A methionine, its side chain flexible and greasy, sits on a strand of the target, the bacterial AtuA-like ferredoxin-fold domain-containing protein. The binder is a nanobody of 125 residues, and both chains are numbered sequentially. Every structure here is computed, and each effect reflects how a prediction scores the interface, with nothing measured.

Target sequence: MKKLYDIAHSRAGDKGNTLMLSLIPYNEQDYQLLCEKITAEKVKKHLEGIVEGKVIRYELPNISALQFVCYNAMGGGVTTSLSIDTHGKSLSYALLEMKVDM

Starting nanobody: QVQLVESGGGSVQAGGSLRLSCAASGSTLSGLTFGWFRQAPGKEREGVAALLSNGTPIYYADSVKGRFTVSLDNAKNTVYLQMNSLKPEDTALYYCAAAEGDYLILVVPEFYDYWGQGTQVTVSA

Predicted structure:
Amino acid sequence: MKKLYDIAHSRAGDKGNTLMLSLIPYNEQDYQLLCEKITAEKVKKHLEGIVEGKVIRYELPNISALQFVCYNAMGGGVTTSLSIDTHGKSLSYALLEMKVDM
Amino acid sequence: QVQLVESGGGSVQAGGSLRLSCAASGSTLSGLTFGWFRQAPGKEREGVAALLSNGTPIYYADSVKGRFTVSLDNAKNTVYLQMNSLKPEDTALYYCAAAEGDYLILVVPEFYDYWGQGTQVTVSA
């Protein structure tokens, strides 16, 4: 059992209450595994204290990446209490804490 | 500040082709993501295709895969959308857009900072 940060990196972007998280494997061969294991439903459950709205996953096969658009985010208290705003990357770190069964 | 001007829209019969152009201007265009969006009457604006400033295509909507090709001419600072095998369902106002930063904003229009005025594409049966 590995954490996502062992096999992928992530970046966060936001506008208003909408959060966007990329998930990009270090090795392209892991792209298929990420597609199979890291679903929008699992991301929603993992971030349920932060994301009140829906999570939509977009597949970007040309660059071997996934994107998650999370609506009505940042309304909960958990990420605010755990985030370090100076780096602007705390939400991508939260995604990368997900476990993946390899 | 980035300014975007679309051109190349028009009327075409089903099965035809059009090439849309998006002339971009500003002090530098490196580090931008470019996207093509469209909006048909009564529908929400949807992402069609996207590419990075290095010319790498990163997204095509399922409805246009195999028919549309996005590209970039760095010498002219112009983004293109080549539309082949056009269908009546492709009828829409087509927008070019750009986002600062190198994160991906493929189908979420609110993440795009700069927008063109749009160019109409009409495909008749």
């Amino acid at each position: 059992m590995k954490k996502l940060y062992d096999i992928a990196h992530s970046r966060a972007g936001d506008k208003g209450n909408t959060l966007m998280l990329s998930l990009i494997p270090y090795n392209e061969q892991d792209y298929q595994l990420l597609c199979e294991k890291i679903t929008a439903e699992k991301v929603k459950k993992h971030l349920e204290g932060i994301v009140e709205g829906k999570v939509i996953r977009y597949e970007l096969p040309n660059i071997s990446a996934l994107q998650f658009v999370c609506y009505n985010a940042m309304g909960g208290g958990v990420t605010t209490s755990l985030s370090i705003d100076t780096h602007g990357k705390s939400l991508s770190y939260a995604l990368l804490e997900m476990k993946v069964d390899m | 500040q980035v300014q975007l001007v679309e051109s190349g829209g028009g009327s075409v019969q089903a099965g035809g082709s059009l090439r849309l152009s998006c002339a971009a201007s500003g002090s530098t265009l490196s580090g931008l993501t470019f996207g093509w969006f469209r909006q048909a009457p009564g529908k929400e604006r949807e992402g069609v295709a996207a590419l990075l400033s290095n010319g790498t295509p990163i997204y095509y909507a399922d409805s246009v895969k195999g028919r549309f090709t996005v590209s970039l001419d760095n010498a002219k600072n112009t983004v293109y959308l080549q539309m082949n095998s056009l269908k009546p369902e492709d009828t829409a106002l087509y927008y070019c857009a750009a986002a600062e930063g190198d994160y991906l904003i493929l189908v979420v229009p609110e993440f795009y900072d700069y927008w063109g005025q749009g160019t109409q594409v009409t495909v008749s049966a």

That methionine is target M20. At the start, the binder's CDR3 loop covers it with Y103, I105 and F111, and makes salt bridges from D102 to target R11 and from D113 to target K15. CDR2 rests on target L60 and I63. Each candidate is made from the running best and compared with it.

## Candidate 1: F111V

F111V ranks about the same as the starting design, which remains the running best. The binder's phenylalanine spans target D14, K15, T18 and M20, while the shorter valine reaches only K15 and M20. A smaller hydrophobic group seems to suffice in this setting.

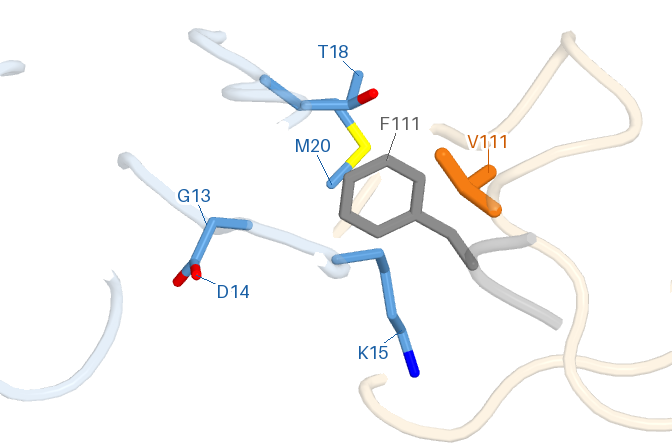
F111V beside target D14, K15, T18 and M20, with the old side chain gray, the new one orange and target residues blue. The close-ups each come from a single predicted structure, whose polar contacts are dashed; the text counts only contacts that most of the models share.

## Candidate 2: T56L, E100R, Y103G

T56L, E100R and Y103G together give a better predicted binder, and all three are carried forward. In CDR2, leucine packs against target I63, which threonine only grazed. Binder position 100 has no stable contact with either charge. Glycine at 103 gives up the tyrosine's contact with target M20 and just brushes R11.

Meanwhile, binder D102 gains a backbone hydrogen bond to target R11, and binder Y59 meets target Y58. Added hydrophobic contact or a more pliable CDR3 could each help, but their shares cannot be separated.

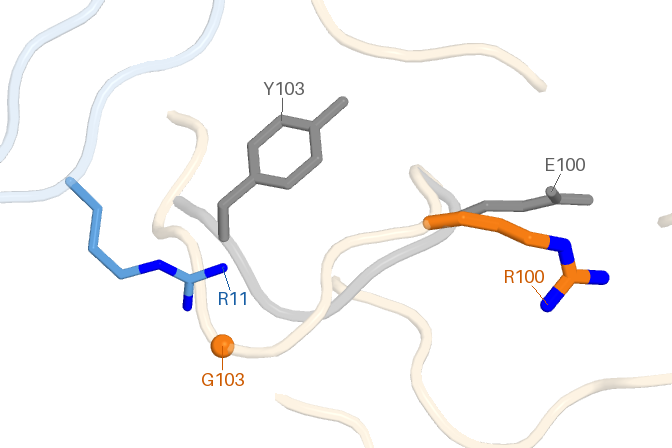
Y103G and E100R with target R11, the old binder laid onto the new pose.

## Candidate 3: I58W, Y59W, V107T

With I58W, Y59W and V107T, the design ranks far worse and is set aside. Binder I58 had rested on target I63, binder Y59 on target Y58 and L60, and binder V107 on target Y58. The prediction now cannot place the nanobody reliably. Two tryptophans may crowd this hydrophobic patch, or threonine's hydroxyl may suit it badly.

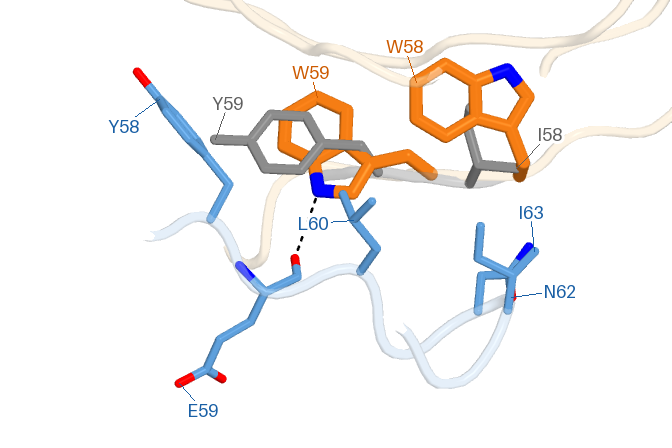
Y59W and I58W near target Y58, L60, N62 and I63.

## Candidate 4: S53G

S53G is inferior by the score, so serine stays. Neither residue at this CDR2 position keeps in touch with the target, yet binder P57 loses its backbone hydrogen bond to target N62. Glycine allows more backbone motion, so the serine may help by holding the loop in shape.

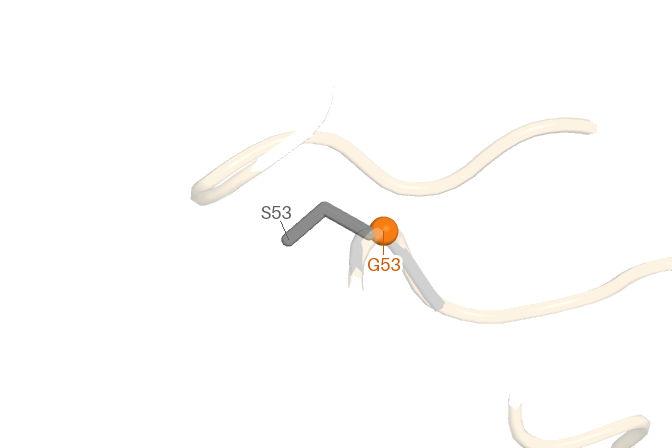
S53G, with the old binder laid onto the new pose and no target residue close enough to draw.

## Candidate 5: L106Y

L106Y ranks better and joins the running best. The binder's leucine, which by now lies on target M20, gives way to a ring on the same residue. Aromatic rings pair well with methionine's polarizable sulfur, which may explain the gain. It comes even though binder L56 leaves target I63 and binder D102 loses its salt bridge to target R11.

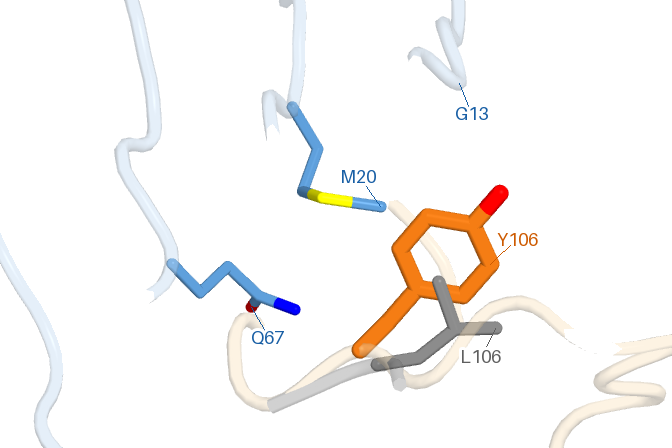
L106Y among target G13, M20 and Q67.

## Candidate 6: V108A

V108A yields a far better predicted binder and is kept. Alanine touches the same target residues as valine, Y58 and V69, and new contacts appear around it. Binder Y106 reaches target G13, binder F111 reaches target V69, and E44 in the binder's framework forms a salt bridge with target K54. Removing two methyl groups plausibly lets the whole nanobody settle closer to the strands.

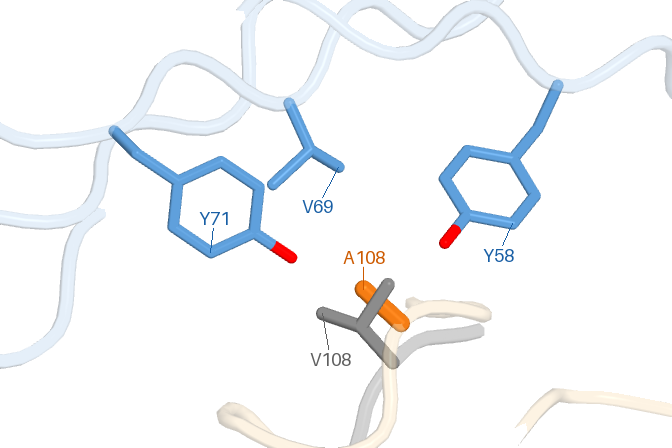
V108A against target Y58, V69 and Y71.

## Candidate 7: P57S, G101L, E110R

The combination of P57S, G101L and E110R is far inferior by the score and is dropped. Serine loses the proline's backbone hydrogen bond to target N62, though binder I58 picks one up. Binder position 101 stays off the target. At 110, glutamate had packed on and hydrogen-bonded to target Y71, whereas arginine lies along K15 and T18 and bonds to the K15 backbone.

Three other binder-to-target contacts vanish: E44 to K54, Y59 to Y58, and the G103 backbone bond to R11. This candidate alone cannot show which mutation is responsible.

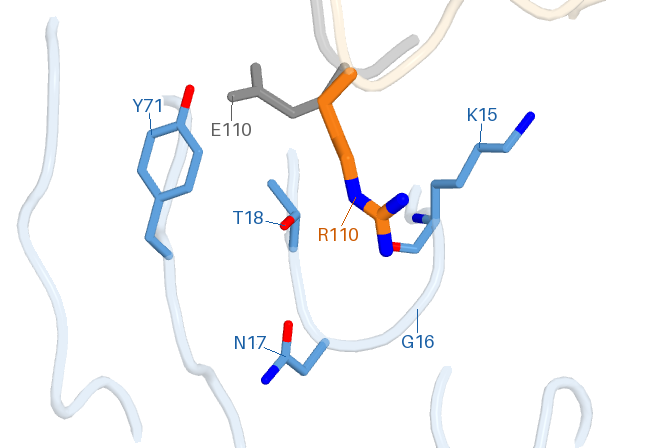
E110R near target K15, T18 and Y71.

## Candidate 8: P57S

On its own, P57S ranks far worse, and proline is retained. Serine packs on target I63 instead of making the backbone bond to N62. Binder E44, Y59 and G103 lose the same contacts as in candidate 7, and new ones from binder D102, I105 and V107 do not compensate. Proline's ring restricts the backbone and probably sets how CDR2 meets the target. This mutation could account for the previous result by itself.

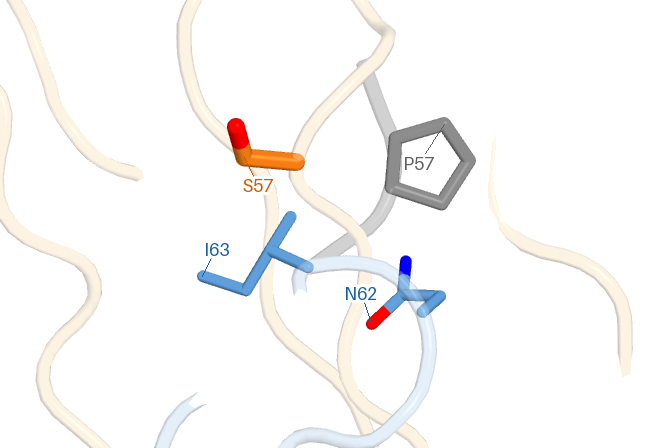
P57S by target N62 and I63, the old binder laid onto the new pose.

## Candidate 9: L104D, E110I, D113Y

L104D, E110I and D113Y make a much poorer predicted binder, and none is kept. Aspartate at 104 forms a salt bridge with target R11 but surrenders the leucine's packing on R11 and M20. Isoleucine at 110 leaves target Y71 for T18 and a backbone bond to K15. Tyrosine at 113 replaces a salt bridge to target K15 with packing, and binder Y106 slips off target G13. One ion pair is traded for another while hydrophobic cover is lost, which may contribute to the drop.

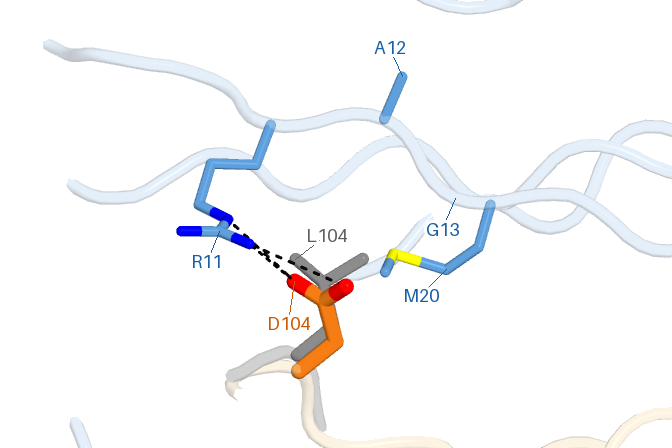
L104D beside target R11, G13 and M20.

## Candidate 10: L56M, L104P, Y106R

Combining L56M, L104P and Y106R ranks far worse, leaving the running best unchanged. Methionine only skims target N62 and I63, where leucine had packed on N62. Proline at 104 keeps target R11 and M20 and adds A12, but binder G103 loses its backbone bond to R11. Arginine at 106 touches target M20 without reaching G13. Proline may distort the loop, and arginine puts a charge where a ring had fitted, so either could be costly.

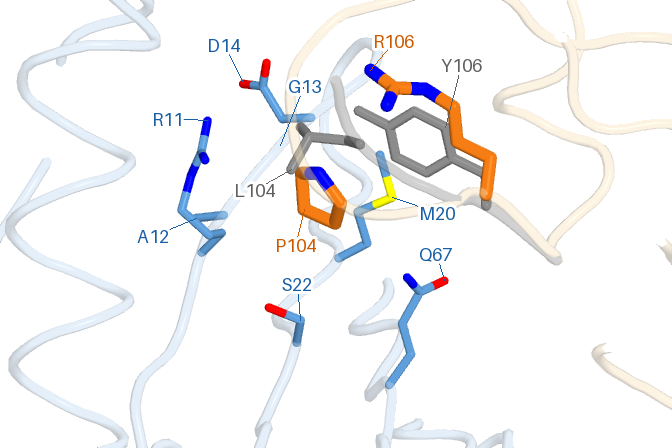
L104P and Y106R around target R11, A12, G13 and M20.

## Candidate 11: I105R, V107S, D113G

A far poorer predicted binder results from I105R, V107S and D113G, and it is discarded. Before, binder I105 made a backbone hydrogen bond to target Q67, binder V107 packed on target Y58 and L60, and binder D113 paired with target K15. No dependable pose remains. Making two hydrophobic positions polar while deleting a salt bridge likely removes too much support at once.

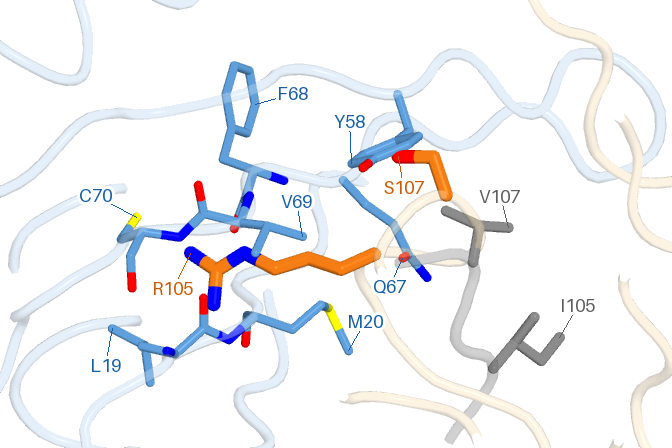
I105R and V107S near target M20, Y58, Q67 and V69, the variant laid onto the earlier design's pose.

## Candidate 12: L56V, Y59H, F111A

By the score, the design with L56V, Y59H and F111A is far inferior, and it goes no further. All three side chains shrink. Valine loses target N62, histidine keeps target L60 but loses Y58, and alanine retains only M20 from the phenylalanine's broad footprint. The binder's E44 salt bridge and Y106 contact with target G13 also go. Lost packing is a likely cause, though valine was tolerated at 111 earlier and the blame cannot be placed on that position alone.

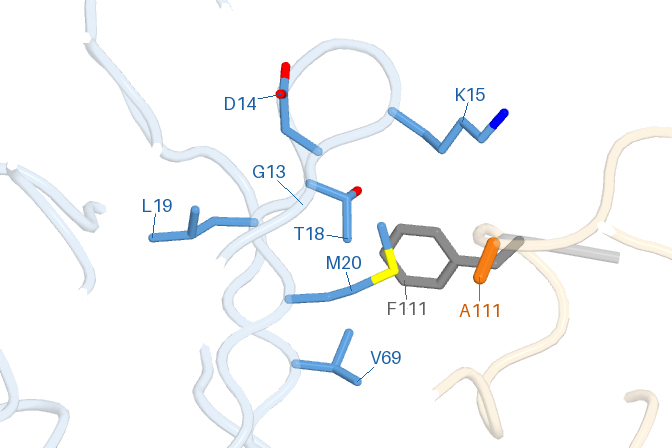
F111A over target D14, K15, T18, M20 and V69.

## Candidate 13: T33I, A99V, E110R

T33I, A99V and E110R are together superior by the score and enter the running best. Binder positions 33, in CDR1, and 99, in CDR3, have no lasting target contact before or after. Arginine at 110 abandons the glutamate's hydrogen bond to target Y71 and packs on K15 and T18, bringing two positive charges close together. These contacts do not readily explain the gain. The larger hydrophobic residues might brace the loops from within, but neither is tested alone.

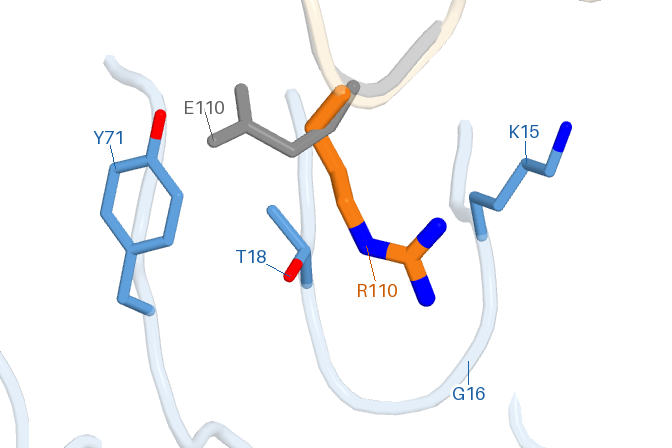
E110R with target K15, G16, T18 and Y71.

## Candidate 14: L104E

L104E ranks far worse, so leucine stays. Glutamate makes a salt bridge with target R11, the packing on R11 and M20 disappears, and the pose shifts. This echoes aspartate in candidate 9, now with the mutation isolated. An exposed ion pair competes with water and apparently cannot replace leucine's fit against methionine and the arginine's hydrocarbon stem.

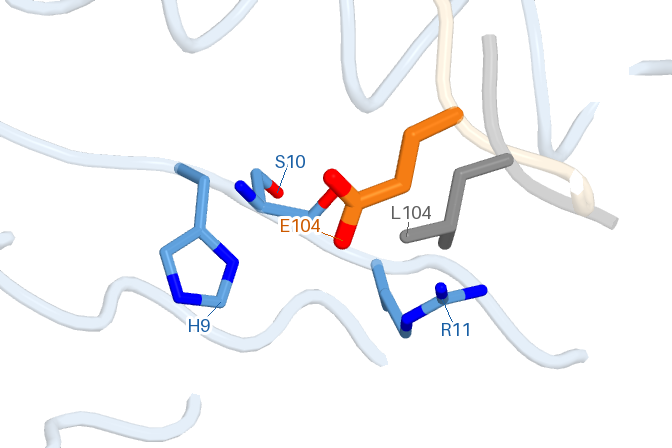
L104E near target H9, S10 and R11, the old binder laid onto the new pose.

## Candidate 15: G103I

G103I is a poorer predicted binder and is not adopted. Isoleucine packs on target R11, but the glycine's backbone hydrogen bond to that residue is gone. A branched side chain may keep the loop from taking the shape this bond requires.

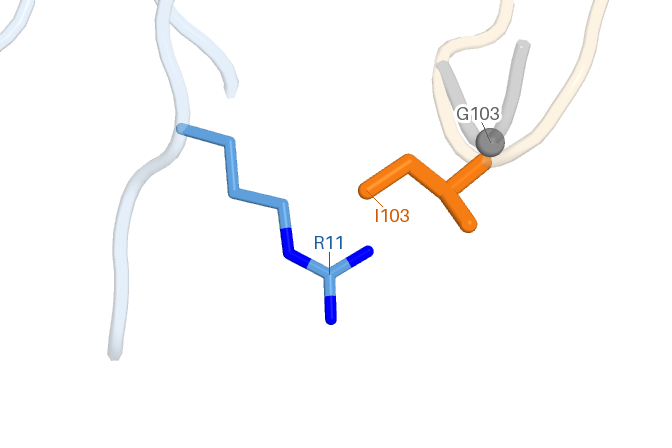
G103I next to target R11.

## Candidate 16: G103W, V107L, A108M

G103W, V107L and A108M rank far worse as a set, and the running best stands. Binder G103 had bonded to target R11, binder V107 had packed on target Y58 and L60, and binder A108 on target Y58 and V69. With all three enlarged, the nanobody's placement becomes uncertain. Crowding is a reasonable inference, since smaller residues already fared better at 103 and 108.

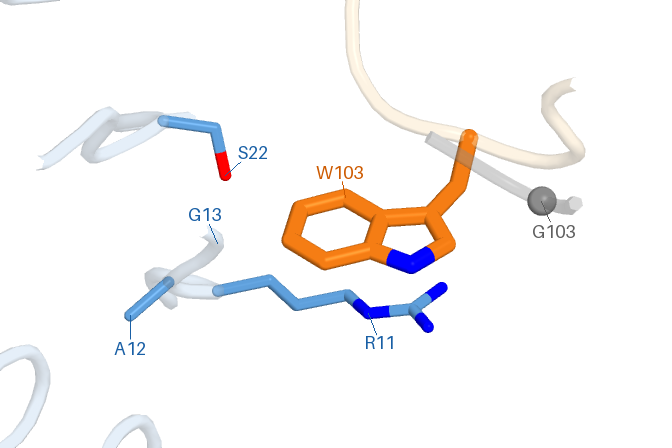
G103W near target R11, A12, G13 and S22.

## The final design and its site

The best design overall is candidate 13, carrying T33I, T56L, A99V, E100R, Y103G, L106Y, V108A and E110R. It ranks far better than the start, and its predicted interface is confident.

Final nanobody: QVQLVESGGGSVQAGGSLRLSCAASGSTLSGLIFGWFRQAPGKEREGVAALLSNGLPIYYADSVKGRFTVSLDNAKNTVYLQMNSLKPEDTALYYCAAVRGDGLIYVAPRFYDYWGQGTQVTVSA

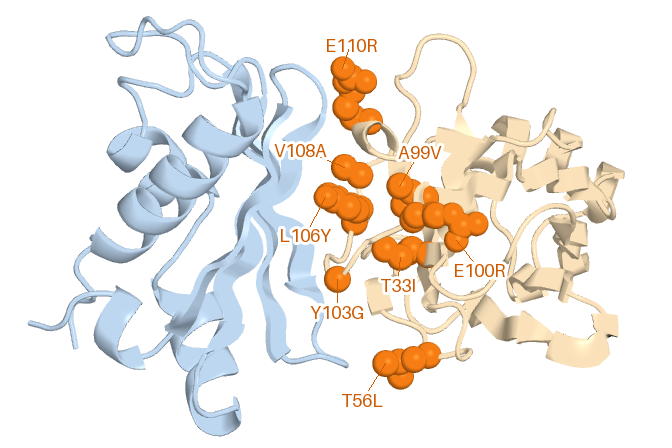
The final complex, with the target pale blue, the binder pale orange and side chains that differ from the start as orange spheres.

The predictions favor a CDR3 that covers target M20 with leucine at 104, tyrosine at 106 and a hydrophobic residue at 111, where phenylalanine reaches furthest. They favor small residues where the loop appears to run close: glycine at 103 for its backbone bond to target R11, and alanine at 108 against target Y58 and V69. In CDR2, proline at 57 and serine at 53 seem to maintain the backbone bond to target N62.

Binder Y59 and V107 cover target Y58 and L60, binder I105 touches target I63 and bonds to Q67, and binder E44 and D113 pair with target K54 and K15. None of these binder residues is mutated alone, so their individual worth is less certain. The predictions argue against an acid at 104 despite the nearby arginine, against bulk at 103 or 108, and against loosening CDR2.